# Reshaping a minibinder against a CULT domain-containing protein

The target was a CULT domain-containing protein from a Gammaproteobacteria bacterium: MNEVETVSTELEELLEAIPSPPQEVIVCKLCRHRLADADLMHDINGKTEHEFTNPFGIVHRFRCYDDAPGCKIQGSREAADTWFLGYTWRICTCGKCDTFLGWLFEANDSFFGLLISKTAQENLRADSGTAAS

Our starting binder had 69 residues: NKEKEEIIEKAYEEAVDLNGDTNPDILSYTTYAKVKDEKVALLFENKKGKRFYVVFWYVGGELYFVEVR

Let's look at the site. A target helix presented V7, L11, L14 and L15 among several glutamates, then led into a loop running through I18 and P21. Nearby lay the target's R32, R34, K96, L124 and R125. The binder met this surface with four strands and a helix.

All structures and binding effects here were computed and would need testing at the bench. Each variant was compared with the baseline, the best design up to that point. Replacements always refer to the binder.

## 1. K34M, V59I, F65W

On strand 1, the binder's K34 hydrogen-bonded to target S8 and lay against L11, E12 and L15. On strands 3 and 4, its V59 touched target P21 and L124, and its F65 touched H33 and G70.

This variant's predicted grip was tighter, and it became the baseline.

M34 kept the packing without the hydrogen bond, I59 also reached target R125, and W65 added target P69. Broader nonpolar contact probably helped, though no single replacement could be credited.

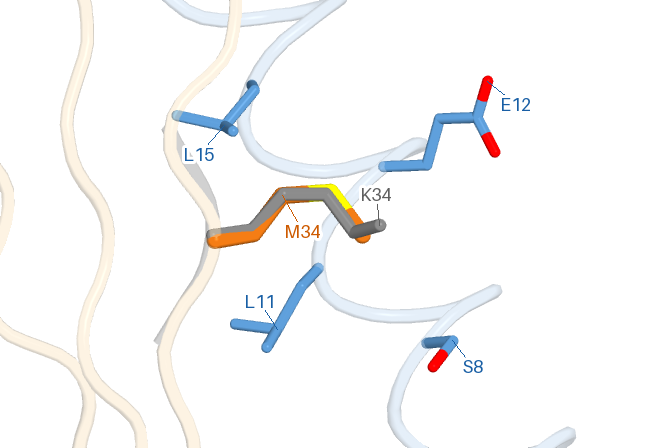
K34M beside target S8, L11, E12 and L15, with the old side chain gray, the new one orange and target residues blue. In every panel, a dashed line is a polar contact in that particular model; only those that persist from model to model count as bonds in the text.

## 2. E9K, G20K

Both positions sat in the binder's helix, without lasting target contact.

Following these replacements, predicted binding was essentially unaltered, and the baseline stayed.

Neither lysine engaged the target, which probably explained the tie.

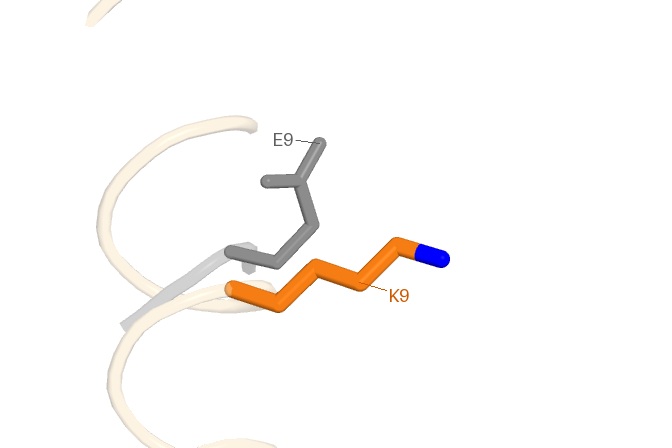
E9K, with no target residue close enough to draw.

## 3. A33S, Y53I, L63V

The binder's A33 grazed target L11, its Y53 rested on L11 and L14, and its L63 had no steady partner.

Against the baseline, this variant likely lost on binding by a wide margin.

S33 lost contact, I53 only brushed the target helix, and V63 grazed target R32. The binder's K36 also lost its salt bridge to E12. The sheet may have settled differently, but the cause was not isolated.

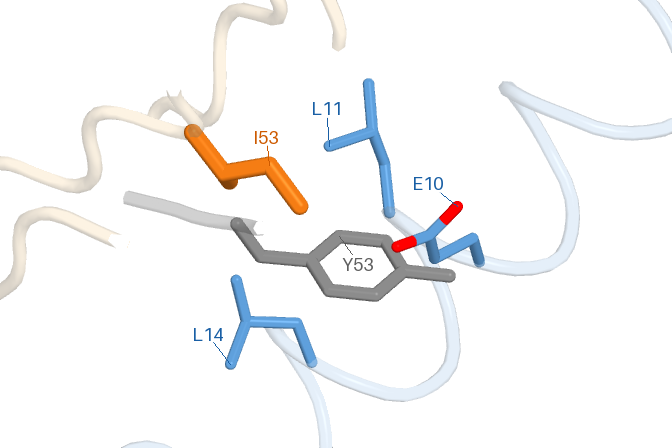
Y53I beside target E10, L11 and L14.

## 4. A33F, K39F, L43M

Besides A33, this changed two binder residues on strand 2. K39 packed against target L15 and I18 and hydrogen-bonded to their backbones, while L43 touched target V7.

This binder was a much weaker predicted hit.

F39 kept only the I18 packing, F33 found no partner, and M43 stayed on V7. Phenylalanine cannot donate side-chain hydrogen bonds, so losing lysine's hold near the end of the target helix plausibly contributed.

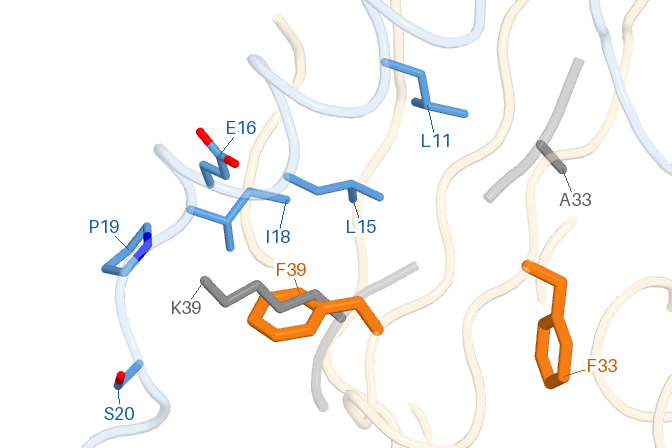
K39F and A33F with target residues including L11, L15 and I18.

## 5. E14Q, E38D, R51K

Each original residue formed a salt bridge: binder E14 with target K96, binder E38 with target R125, and binder R51, in this baseline, with target E10.

The prediction flagged this variant as probably far looser.

K51 kept its bridge, but neutral Q14 lost K96, and the shorter D38 touched only target P21. Both charge and reach seemed to matter.

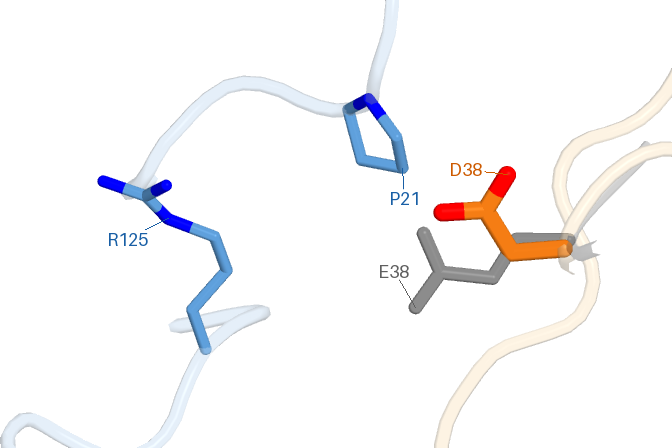
E38D beside target P21 and R125.

## 6. A41L, E62Y

The binder's A41, on strand 2, touched target L15. Its E62, on strand 4, paired with target R32.

This variant's modelled grip was far looser.

L41 contacted target L11, L14 and L15, while Y62 lay against R32 without a salt bridge. However, binder V55 lost target L14 and binder L43 moved from V7 to L11. The larger leucine may have crowded its neighbours.

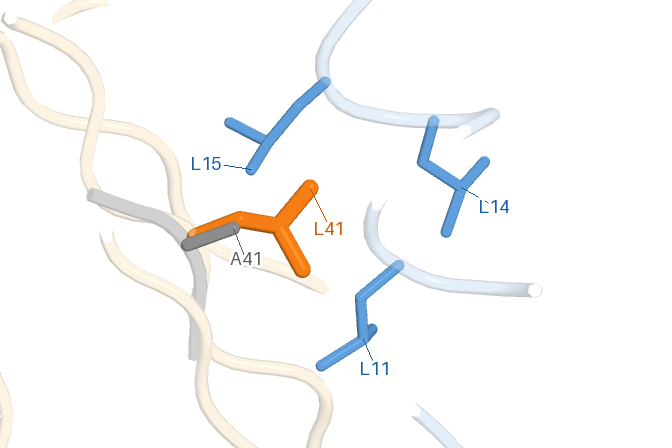
A41L beside target L11, L14 and L15.

## 7. K36R, E67V

The binder's K36 bridged target E12 and E16, and its E67 lay against target I18.

Following these replacements, predicted binding was sharply reduced.

The complex could not be modelled reliably, so no contacts explained the loss, even though arginine preserved the charge.

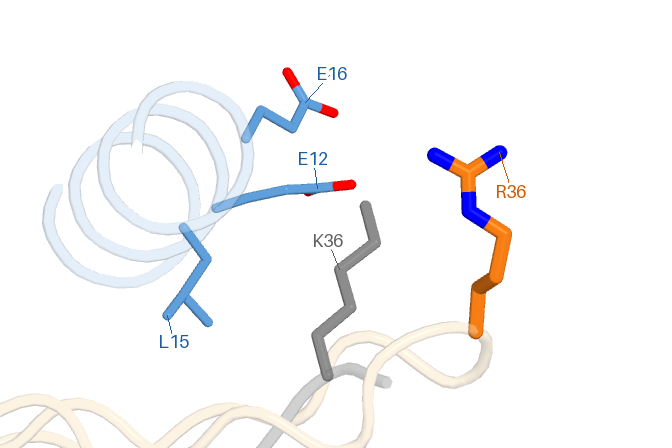
K36R laid onto the earlier design's pose, beside target E12, L15 and E16.

## 8. E14R, A41L, E62M

Here the binder's E14 had paired with target K96, its A41 had touched L15, and its E62 had paired with R32.

Against the baseline, this variant likely lost on binding.

R14 put a positive charge beside K96, and M62 merely packed against R32. L41 again met three target leucines while binder V55 lost L14. Repulsion and crowding were both plausible causes.

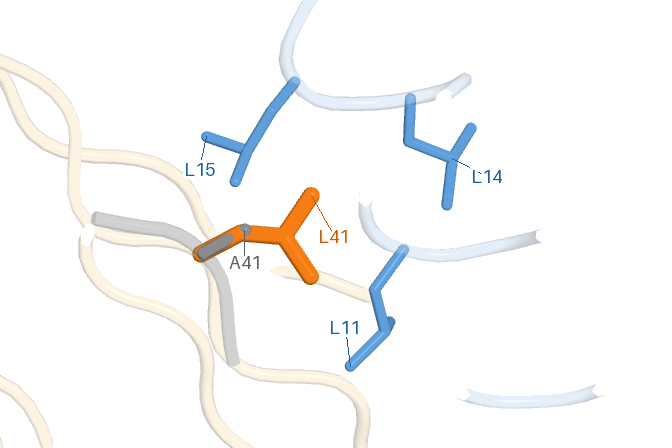
A41L with target L11, L14 and L15.

## 9. Y64F, W65Q, R69M

All three sat on the binder's strand 4. Y64 hydrogen-bonded to target R32 and E122 and touched V25 and L124. W65 covered target H33, P69 and G70, and R69 touched target L14.

This binder was a far weaker predicted hit.

No trustworthy binding arrangement emerged. Removing the tyrosine hydroxyl and the tryptophan rings may have undermined this strand's hold.

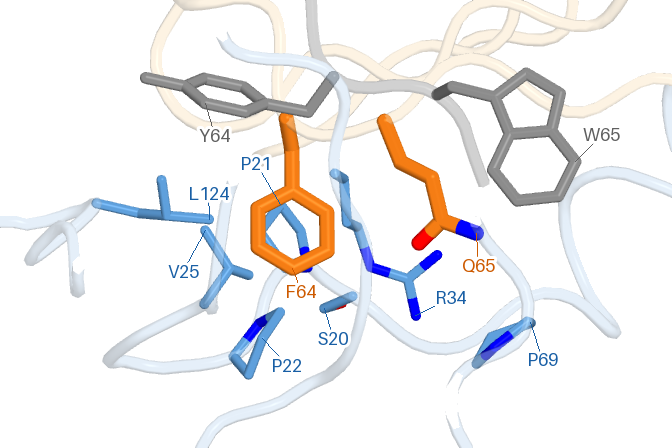
Y64F and W65Q laid onto the earlier design's pose, near target residues including V25, R34, P69 and L124.

## 10. L43E, Y64V, V66I

The binder's L43 touched target V7, its Y64 combined packing with hydrogen bonds, and its V66 made a backbone hydrogen bond to target R34.

This variant was flagged as probably much looser in the model.

Its placement was again uncertain. Losing Y64 and bringing a charge to a nonpolar contact were both possible reasons.

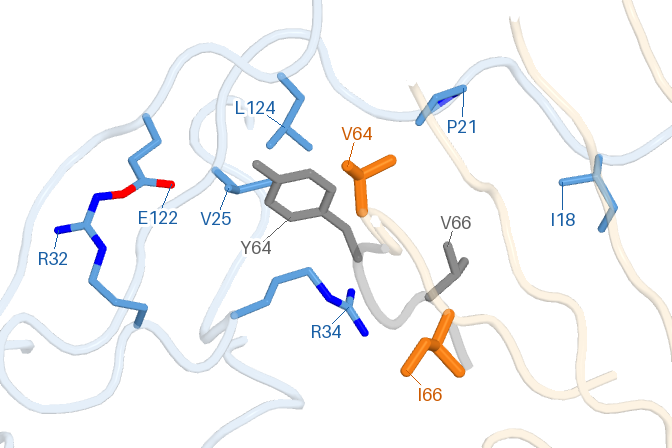
Y64V and V66I near target residues including V25, R32, R34 and E122.

## 11. V40A, L43E

On strand 2, the binder's V40 just brushed target L15, and its L43 rested on V7.

The variant's predicted grip was much looser.

A40 still brushed L15, but E43 sat near target E10. Trading nonpolar packing for like-charge repulsion was the likelier problem, although V40A could have contributed.

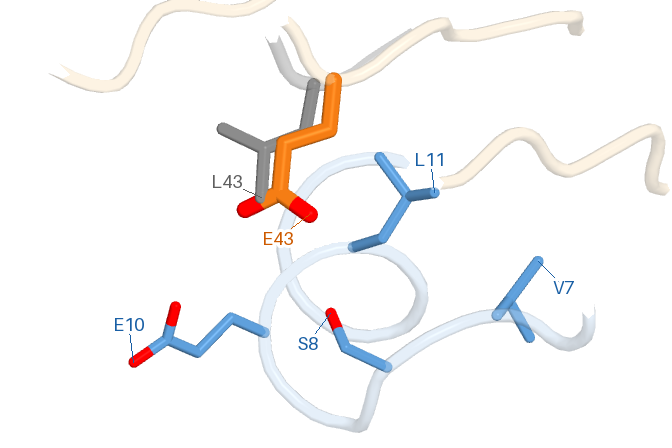
L43E beside target V7, S8, E10 and L11.

## 12. Y53L, W57Y, I59V

Along strand 3, binder Y53 touched target L11 and L14. Binder W57 hydrogen-bonded to the target's P19 backbone and covered S20, P21, P22 and R34, while binder I59 reached P21, L124 and R125.

Following these replacements, computed binding was reduced.

L53 lost L11, Y57 lost R34 and V59 lost R125. The backbone bond from binder V66 to target R34 also disappeared. Together, the smaller side chains probably covered too little surface.

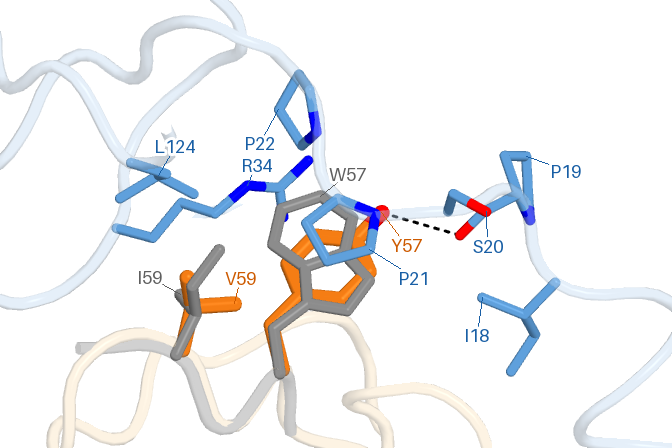
W57Y and I59V near target residues including P19, P21, R34 and L124.

## 13. Y53I, V68T

The binder's Y53 lay on target L11 and L14, while its V68 had no lasting target contact.

Against the baseline, this variant likely won on binding, and it became the new baseline.

I53 packed against both leucines, and T68 stayed clear of the target. Binder L43 shifted to target L11, and binder L18 gained H33. Isoleucine suits strands and nonpolar surfaces, but it had also appeared in unsuccessful variant 3, so any benefit apparently depended on the accompanying replacements.

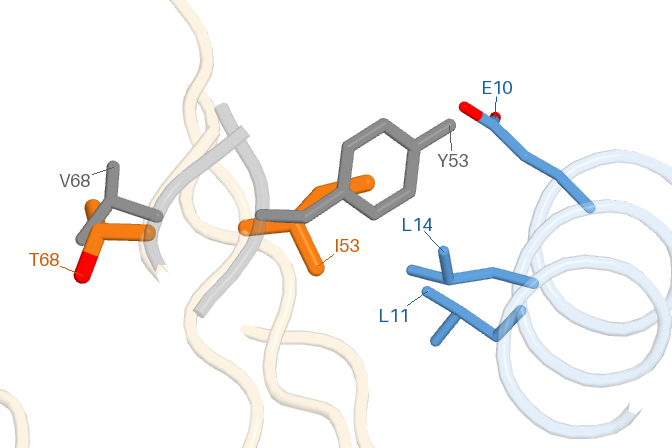
Y53I and V68T, with target E10, L11 and L14.

## 14. E13D, N46D, E62R

The binder's E13 and N46 had no steady partners, while its E62 paired with target R32.

This binder was a comparable predicted hit, so the baseline stayed.

Neither aspartate made steady contact. R62 sat beside the like-charged R32 but bridged to target E122, perhaps compensating. Binder Y64 lost its hydrogen bond to R32.

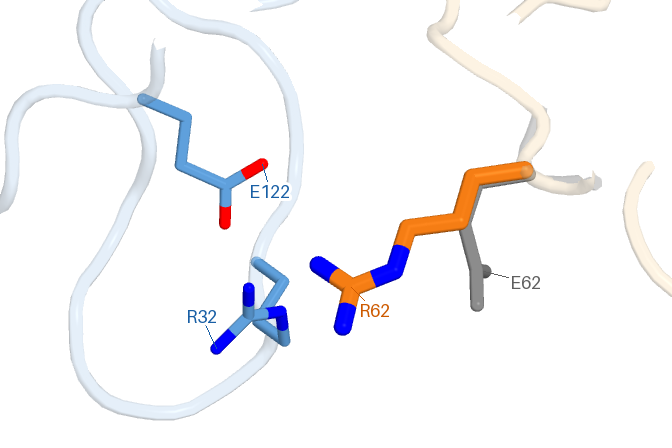
E62R beside target R32 and E122.

## 15. E45K, E62R

The binder's E45 sat near the like-charged target E3, and its E62 bridged to R32.

The prediction flagged this variant as probably indistinguishable from the baseline.

K45 formed a salt bridge with E3, while R62 faced R32 without one. The effects may have cancelled, or both may have been small.

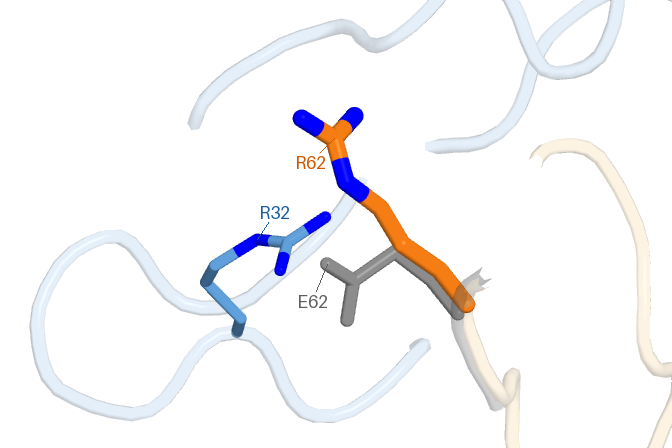
E62R beside target R32.

## 16. K2E, E45K

The binder's K2, in its helix, had no steady contact, and its E45 lay near target E3.

This variant's predicted grip was no tighter or looser, and it was not kept.

K45 again bridged to E3, while binder E2 found no partner. This pairing near the target's terminus therefore seemed to add little.

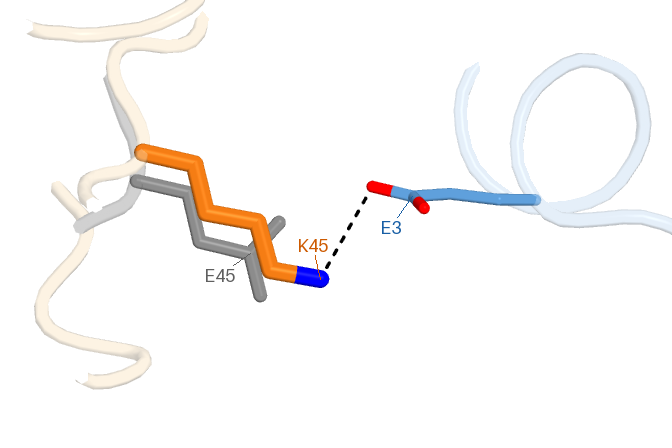
E45K beside target E3.

## What this target wants

The best design was variant 13, carrying K34M, Y53I, V59I, F65W and V68T: NKEKEEIIEKAYEEAVDLNGDTNPDILSYTTYAMVKDEKVALLFENKKGKRFIVVFWYIGGELYWVETR

Its interface was modelled with confidence, and its predicted binding was far better than that of the start.

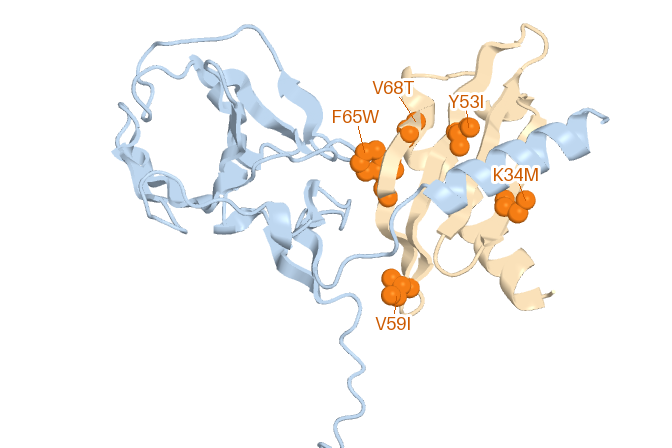
The final complex, with the target pale blue, the binder pale orange and the replaced side chains as orange spheres.

Because replacements came in groups, the lessons for individual positions remained inferences. Against the target's leucine-rich helix, the predictions favored nonpolar binder residues of fitting size: M34, a small A41, L43 and I53. Over the target's prolines and neighbouring strands, they favored the binder's bulky W57, I59 and W65, with Y64 supplying both a ring and a hydroxyl.

They also favored keeping the binder's E14 and E38 opposite target K96 and R125, its K36 opposite E12 and E16, and its K39 on the backbone of L15 and I18. Charge at binder positions 45 and 62 appeared more negotiable. The things to avoid were extra bulk at binder position 41, an acid at 43, smaller side chains at 57, 64 or 65, and losing the acid at 14 or shortening it at 38.